Client: What surface does the binder cover on this tetratricopeptide repeat-containing protein from Pedobacter?

Consultant: A mostly helical patch, with exposed hydrophobic side chains bordered by polar residues and arginines. Structures and outcomes here are all computed: a prediction, not an experiment, decides each comparison.

Client: The target sequence is: MKTVLLLLFVWLKIGTPDLSACRRLLDGSFGSEKVTGQFYGQLKDVDEDDAPVMLGFRAMSEFMMSKHLVNPFSRISHFNRGRRLLEAAIEKDHTSAELLFFRLAIQSNAPSLLRYSSNIREDKLNLICYLKTGANQPHADKELHKRIKYYLLVNPYCTGEEKTLIKTL

The starting minibinder, our first baseline, is: MSRELREEAEEFLEDMRTLLEVLRVAEDTGDPELVRLLRDPETWPEIYKEARKFRESTDDEEIYEKMYEVFEEIYRELR

The predicted pose of the binder on its target:
Amino acid sequence: MKTVLLLLFVWLKIGTPDLSACRRLLDGSFGSEKVTGQFYGQLKDVDEDDAPVMLGFRAMSEFMMSKHLVNPFSRISHFNRGRRLLEAAIEKDHTSAELLFFRLAIQSNAPSLLRYSSNIREDKLNLICYLKTGANQPHADKELHKRIKYYLLVNPYCTGEEKTLIKTL
Amino acid sequence: MSRELREEAEEFLEDMRTLLEVLRVAEDTGDPELVRLLRDPETWPEIYKEARKFRESTDDEEIYEKMYEVFEEIYRELR
Repeated sequence: MKTVLLLLFVWLKIGTPDLSACRRLLDGSFGSEKVTGQFYGQLKDVDEDDAPVMLGFRAMSEFMMSKHLVNPFSRISHFNRGRRLLEAAIEKDHTSAELLFFRLAIQSNAPSLLRYSSNIREDKLNLICYLKTGANQPHADKELHKRIKYYLLVNPYCTGEEKTLIKTL
Repeated sequence: MSRELREEAEEFLEDMRTLLEVLRVAEDTGDPELVRLLRDPETWPEIYKEARKFRESTDDEEIYEKMYEVFEEIYRELR
């Protein structure tokens, strides 16, 4: 019935996607301008009053806009806003594995002229620690664990010794 | 100037300083594709729009001086 669809639409409210949807949108945005536009549009109204991880996803949507745009000033503007939002989110929850994962991913891939690479070692080591300790928690976010593990296995700043360890986590 | 407008002005100045650094790298390396993108007329309309907003609204001498300095540096790089 149309009433059920209307309740679903209201329940899913534009601009407040759940964590699972945010992760899917982020993953799809790397290879698709269309998905990047959807990701950006659904998160553009998230602010500092929202959960830090949601502010972090908004930051990632800005970085993905920067990745896909052509105009140099627009790319710079979106990148700098993404950086400000991500650092603000981490300031509010500096132990969040998802936020540190976002920063490591961006800093590992950002052009050096943008000067956003000072936390690579710190974030990498904290994420390895998260994998060591988080797997045994009864309320562990198993999806996040897997996402972090697979990214660290391909990250150029993880050593061969670290990757050998990460494979066992 | 309101706190929100001041924050927007500082963000705009940061973006302008980043652009200036990119211009300098492009000229130092002689990268013709990067130079072409930075001299594209489509690059500047948003910059002028934002600059006009702050020029008309600012009563903050420090913000005004920073904007003047950044625009003078960009003008020198582009001439």

The first candidate replaces the binder's F with Y at position 12. Does that make it less effective at binding?

Consultant: F12, in helix 1, rests against the target's F73. Yes, Y is predicted to be less effective. It still meets F73, while the binder's L19 and L37 pick up the target's F73 and P72, respectively. The added hydroxyl may be unwelcome in this oily spot.

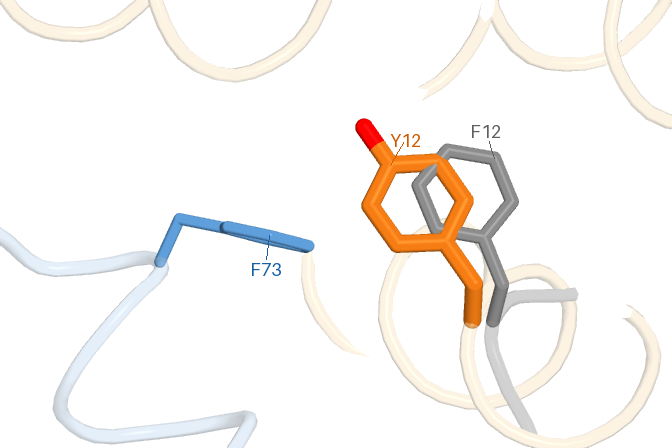
F to Y at position 12 beside the target's F73, with old side chains gray, new ones orange and target residues blue. Here and below, any dashes link polar atoms that lie close in one sampled model; the discussion ignores those that don't recur across predictions.

Client: My budget only covers predicted improvements. Does F to L at position 12, D to E at 15 and I to L at 47 qualify?

Consultant: All three original residues touch the target's F73, and D15 also hydrogen-bonds to its S77 and N80. It doesn't qualify; predicted binding drops sharply. No reliable pose emerges. Side-chain shape probably matters here, though no single replacement can be blamed.

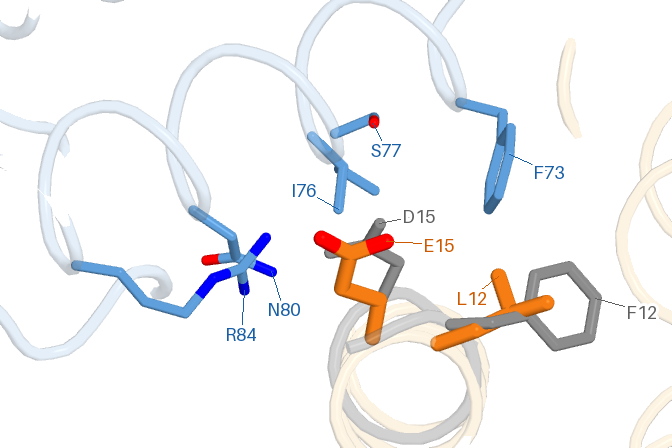
The replacements at 12 and 15, overlaid on the baseline's pose, near the target's F73, I76, S77, N80 and R84.

Client: Does P to E at position 32 outperform the baseline?

Consultant: P32, in helix 2, makes no consistent target contact. Yes, the candidate is predicted to outperform, and becomes the baseline. E32 makes none either, so contacts don't explain the gain; glutamate may simply suit the helix better.

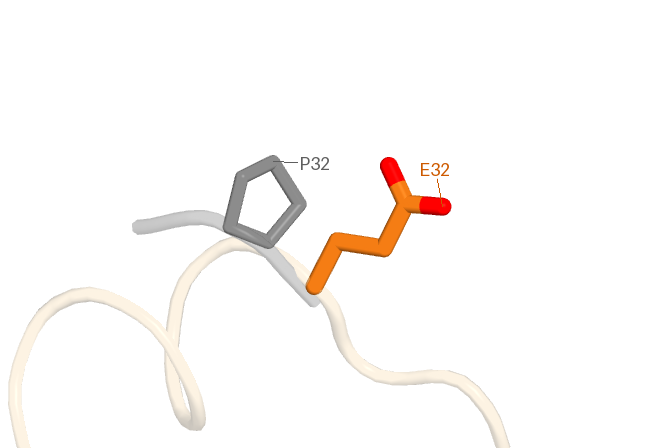
P to E at position 32, with no target residue close enough to draw.

Client: Describe how F to H at position 12, M to N at 16 and E to D at 42 compares.

Consultant: F12 and M16 lie against the target's F73, and E42 grazes its N71. The candidate is predicted to bind far more weakly, with no dependable pose. Making two neighbors of F73 polar plausibly spoils its hydrophobic cover.

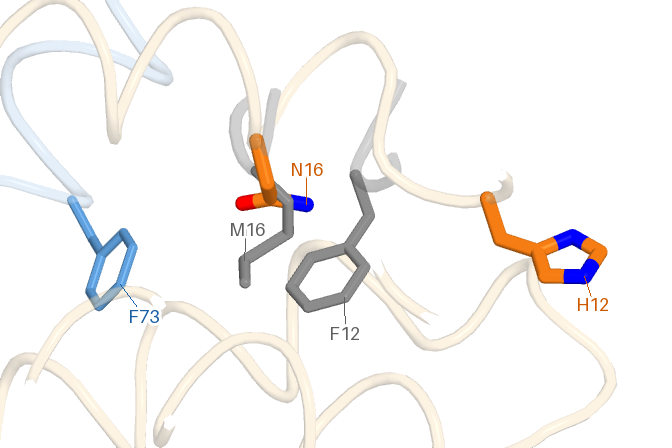
The replacements at 12 and 16 around the target's F73.

Client: Does L to F at position 19, V to T at 25 and E to L at 46 bring stronger binding?

Consultant: L19 touches the target's I76 and V25 its L113; E46, in helix 3, has no steady partner. Yes, much stronger binding is predicted, and all three carry forward. F19 spans the target's P72, F73 and I76, L46 reaches N71, and T25 lets go of L113. The binder's T43 also gains a hydrogen bond to N71. Fuller hydrophobic coverage is a likely reason, but the replacements share the credit.

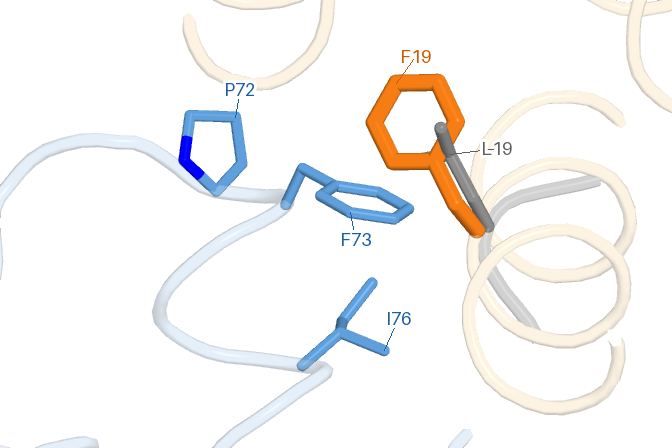
L to F at position 19 with the target's P72, F73 and I76.

Client: Does F to D at position 19, D to E at 40 and E to K at 42 leave binding unchanged?

Consultant: F19 covers that hydrophobic cluster, the loop residue D40 touches the target's P72, and E42 skims N71. No, predicted binding falls steeply, and the pose becomes uncertain. I suspect the cost of putting a charge against the cluster.

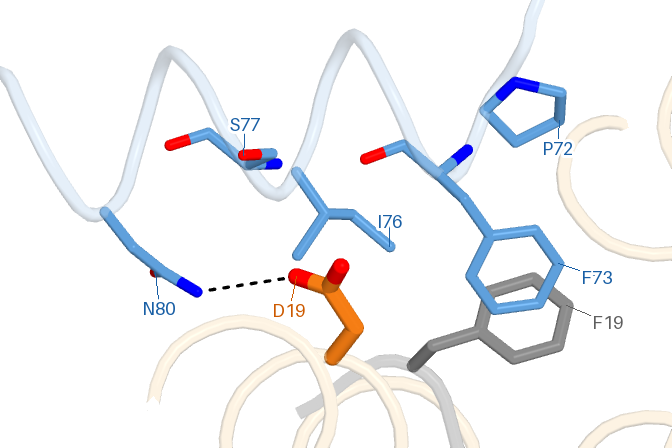
F to D at position 19 near the target's P72, F73, I76, S77 and N80.

Client: Does L to F at position 34, L to I at 37 and L to F at 38 make the binder less effective?

Consultant: These helix 2 leucines only brush the target, L34 at L113 and the others at P72. Yes, it is less effective in the prediction. All three now pack against those partners, and F38 adds I76, but the binder's V22 loses I76 and D40 loses P72. The extra bulk may displace existing contacts.

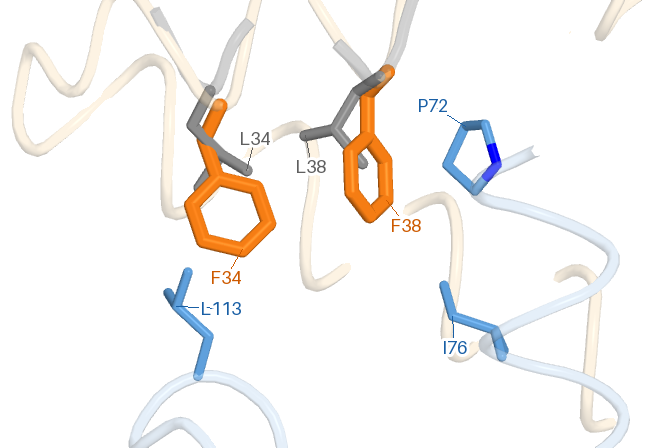
L to F at positions 34 and 38 with the target's P72, I76 and L113.

Client: Is F to I at position 19, E to V at 21 and L to F at 46 worth my budget?

Consultant: F19 covers the cluster, E21 forms a salt bridge with the target's R115, and L46 touches N71. It isn't; predicted binding goes far down. F46 adds F73, but I19 misses P72, V21 hardly reaches R115, and the binder's M16 loses F73. The smaller side chains at 19 and 21 may cover too little.

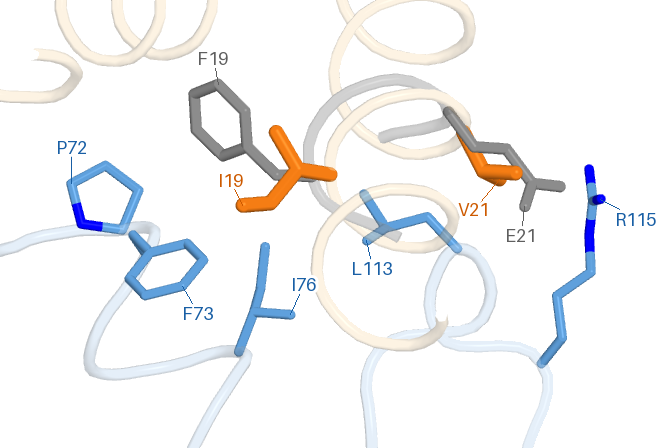
The replacements at 19 and 21 with the target's P72, F73, I76, L113 and R115.

Client: Does E to K at position 11, E to Q at 21 and T to A at 43 outperform the baseline?

Consultant: E11 pairs with the target's R81 and R84, E21 pairs with R115, and T43 hydrogen-bonds to N71. No, it is predicted to underperform badly. Q21 hydrogen-bonds to R115 and the L113 backbone, and A43 touches P72, but the original salt bridges are gone. K11 puts a positive charge beside R84, which probably hurts.

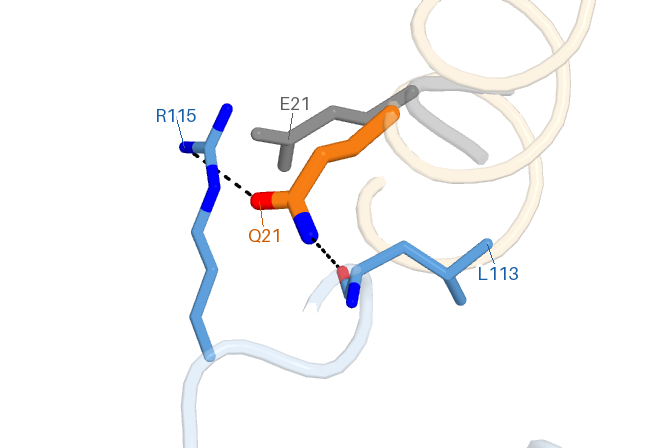
E to Q at position 21 with the target's L113 and R115.

Client: How does M to S at position 1, E to Y at 21 and T to V at 43 compare?

Consultant: M1 has no stable contact, while E21 and T43 hold those same links to R115 and N71. The candidate is predicted to bind more tightly, so it becomes the baseline. S1 stays free, Y21 lies against R115, and V43 against P72. The binder's L46 shifts to F73, F19 leaves P72, and E42 gains a backbone hydrogen bond with N71. Packing seems able to replace the lost polar links, though the individual contributions are unknown.

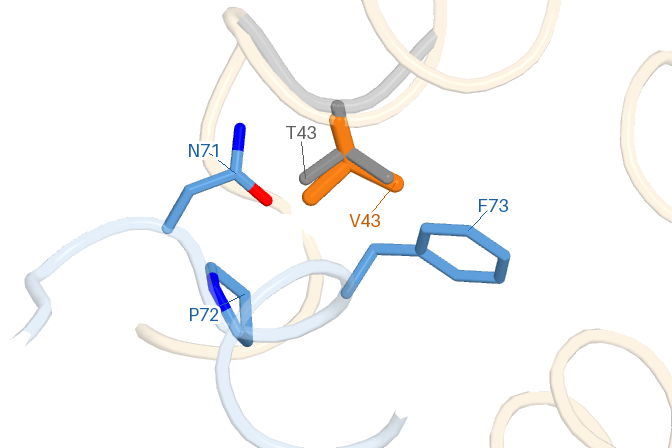
T to V at position 43 with the target's N71, P72 and F73.

Client: Does D to A at position 28 strengthen binding?

Consultant: D28, in helix 1, has no regular target contact. No; predicted binding roughly matches the baseline, which stays. A28 also remains clear of the target.

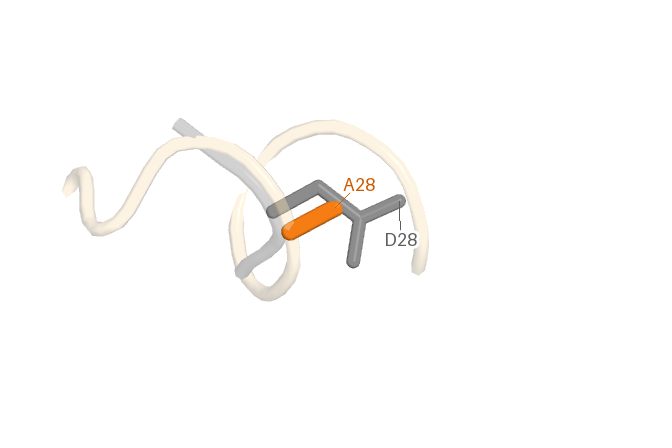
D to A at position 28, with no target residue near enough to show.

Client: Does E to D at position 11, L to K at 37 and E to D at 42 leave binding unchanged?

Consultant: E11 pairs with the target's R84, L37 grazes P72, and E42 has its backbone bond with N71. Yes, predicted binding is about the same, and we keep the baseline. All three interactions persist, presumably because D11 retains the charge, position 37 is peripheral, and a backbone bond needs no particular side chain.

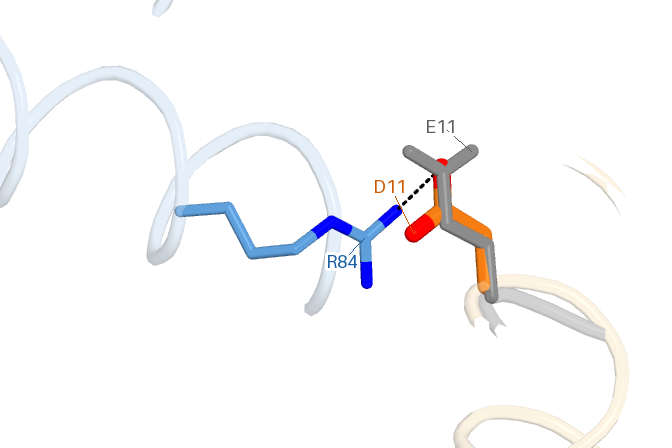
E to D at position 11 beside the target's R84.

Client: Does V to L at position 22 make the binder less effective?

Consultant: V22 sits against the target's L113. No; it is predicted to be about equally effective, so V22 stays. L22 also reaches I76 and L114, but the wider contact brings no evident benefit.

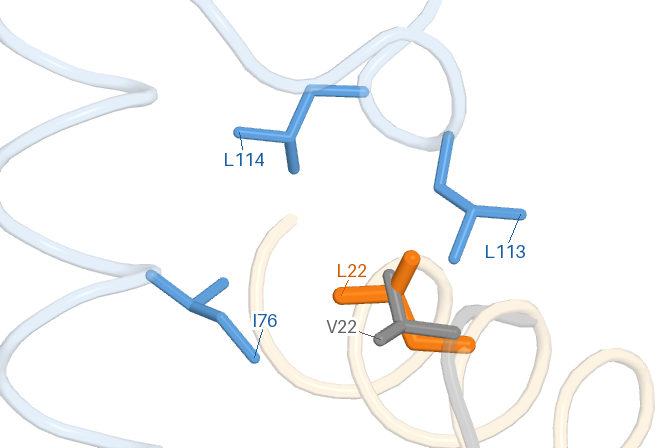
V to L at position 22 with the target's I76, L113 and L114.

Client: Does E to Q at position 11, F to D at 12 and E to D at 14 qualify for my budget?

Consultant: Both glutamates form salt bridges with the target's R84, E14 also touches N80, and F12 meets F73. It doesn't; predicted binding plunges, leaving no trustworthy pose. A charge against F73 is a likely culprit, perhaps compounded by poorer pairing with R84.

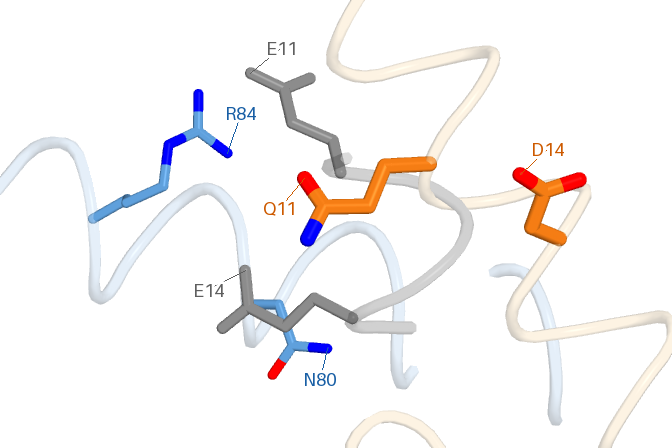
The replacements at 11 and 14 near the target's N80 and R84.

Client: Does E to Q at position 14, L to V at 37 and D to S at 40 outperform the baseline?

Consultant: E14 engages the target's R84 and N80, L37 brushes P72, and D40 rests on it. No, they are predicted to perform alike, and the baseline stands. Q14 hydrogen-bonds to R84, and V37 settles onto P72 as S40 eases off. A neutral partner for R84 may suffice while E11 remains.

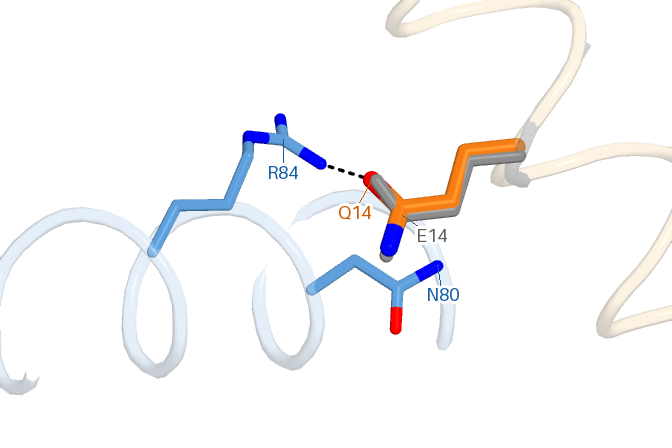
E to Q at position 14 with the target's N80 and R84.

Client: Describe how D to E at position 40, V to I at 43 and L to R at 46 compares.

Consultant: D40 and V43 touch the target's P72, and L46 its F73 and S74. The candidate is predicted to bind much more weakly. I43 keeps P72, but E40 loses it, and E42's backbone bond disappears. R46 touches N71 and hydrogen-bonds to S74 while leaving F73, probably a poor trade.

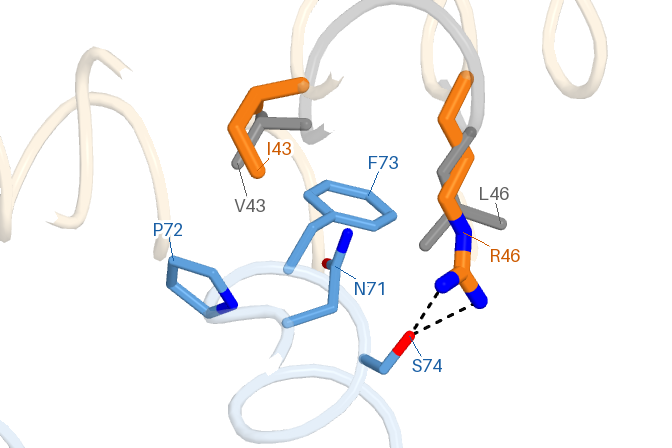
The replacements at 43 and 46 with the target's N71, P72, F73 and S74.

Client: Which design is best overall?

Consultant: The baseline carrying S1, F19, Y21, T25, E32, V43 and L46. It is predicted to bind far better than the start, with a confidently modelled interface.

Its sequence is: SSRELREEAEEFLEDMRTFLYVLRTAEDTGDEELVRLLRDPEVWPLIYKEARKFRESTDDEEIYEKMYEVFEEIYRELR

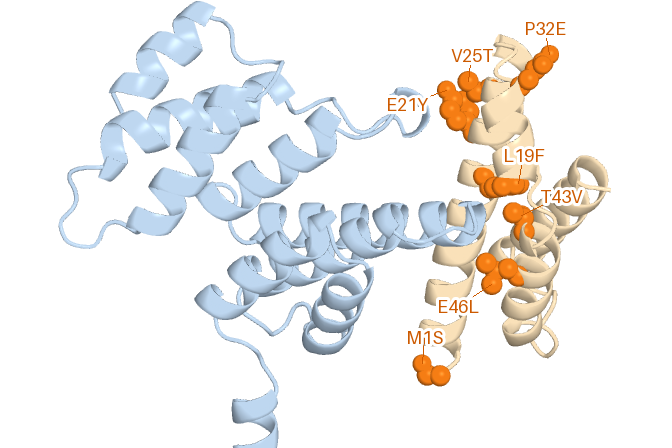
The final complex, with the target pale blue, the binder pale orange and side chains that differ from the start as orange spheres.

Client: What does this target want from a binder?

Consultant: The predictions favor hydrophobic cover for the target's F73 and I76, supplied by the binder's F12, M16, F19, L46 and I47, with V43 on the target's P72 and V22 on its L113. Around that center, they favor the binder's D15 and T18 hydrogen-bonding to the target's N80, an acid at 11 and E or Q at 14 facing R84, and Y21 against R115.

They disfavor polar or charged replacements around F73, even tyrosine at 12, as well as a positive charge facing R84 and extra bulk in helix 2. Most of these lessons come from grouped replacements, so they are firmer for regions than for single residues.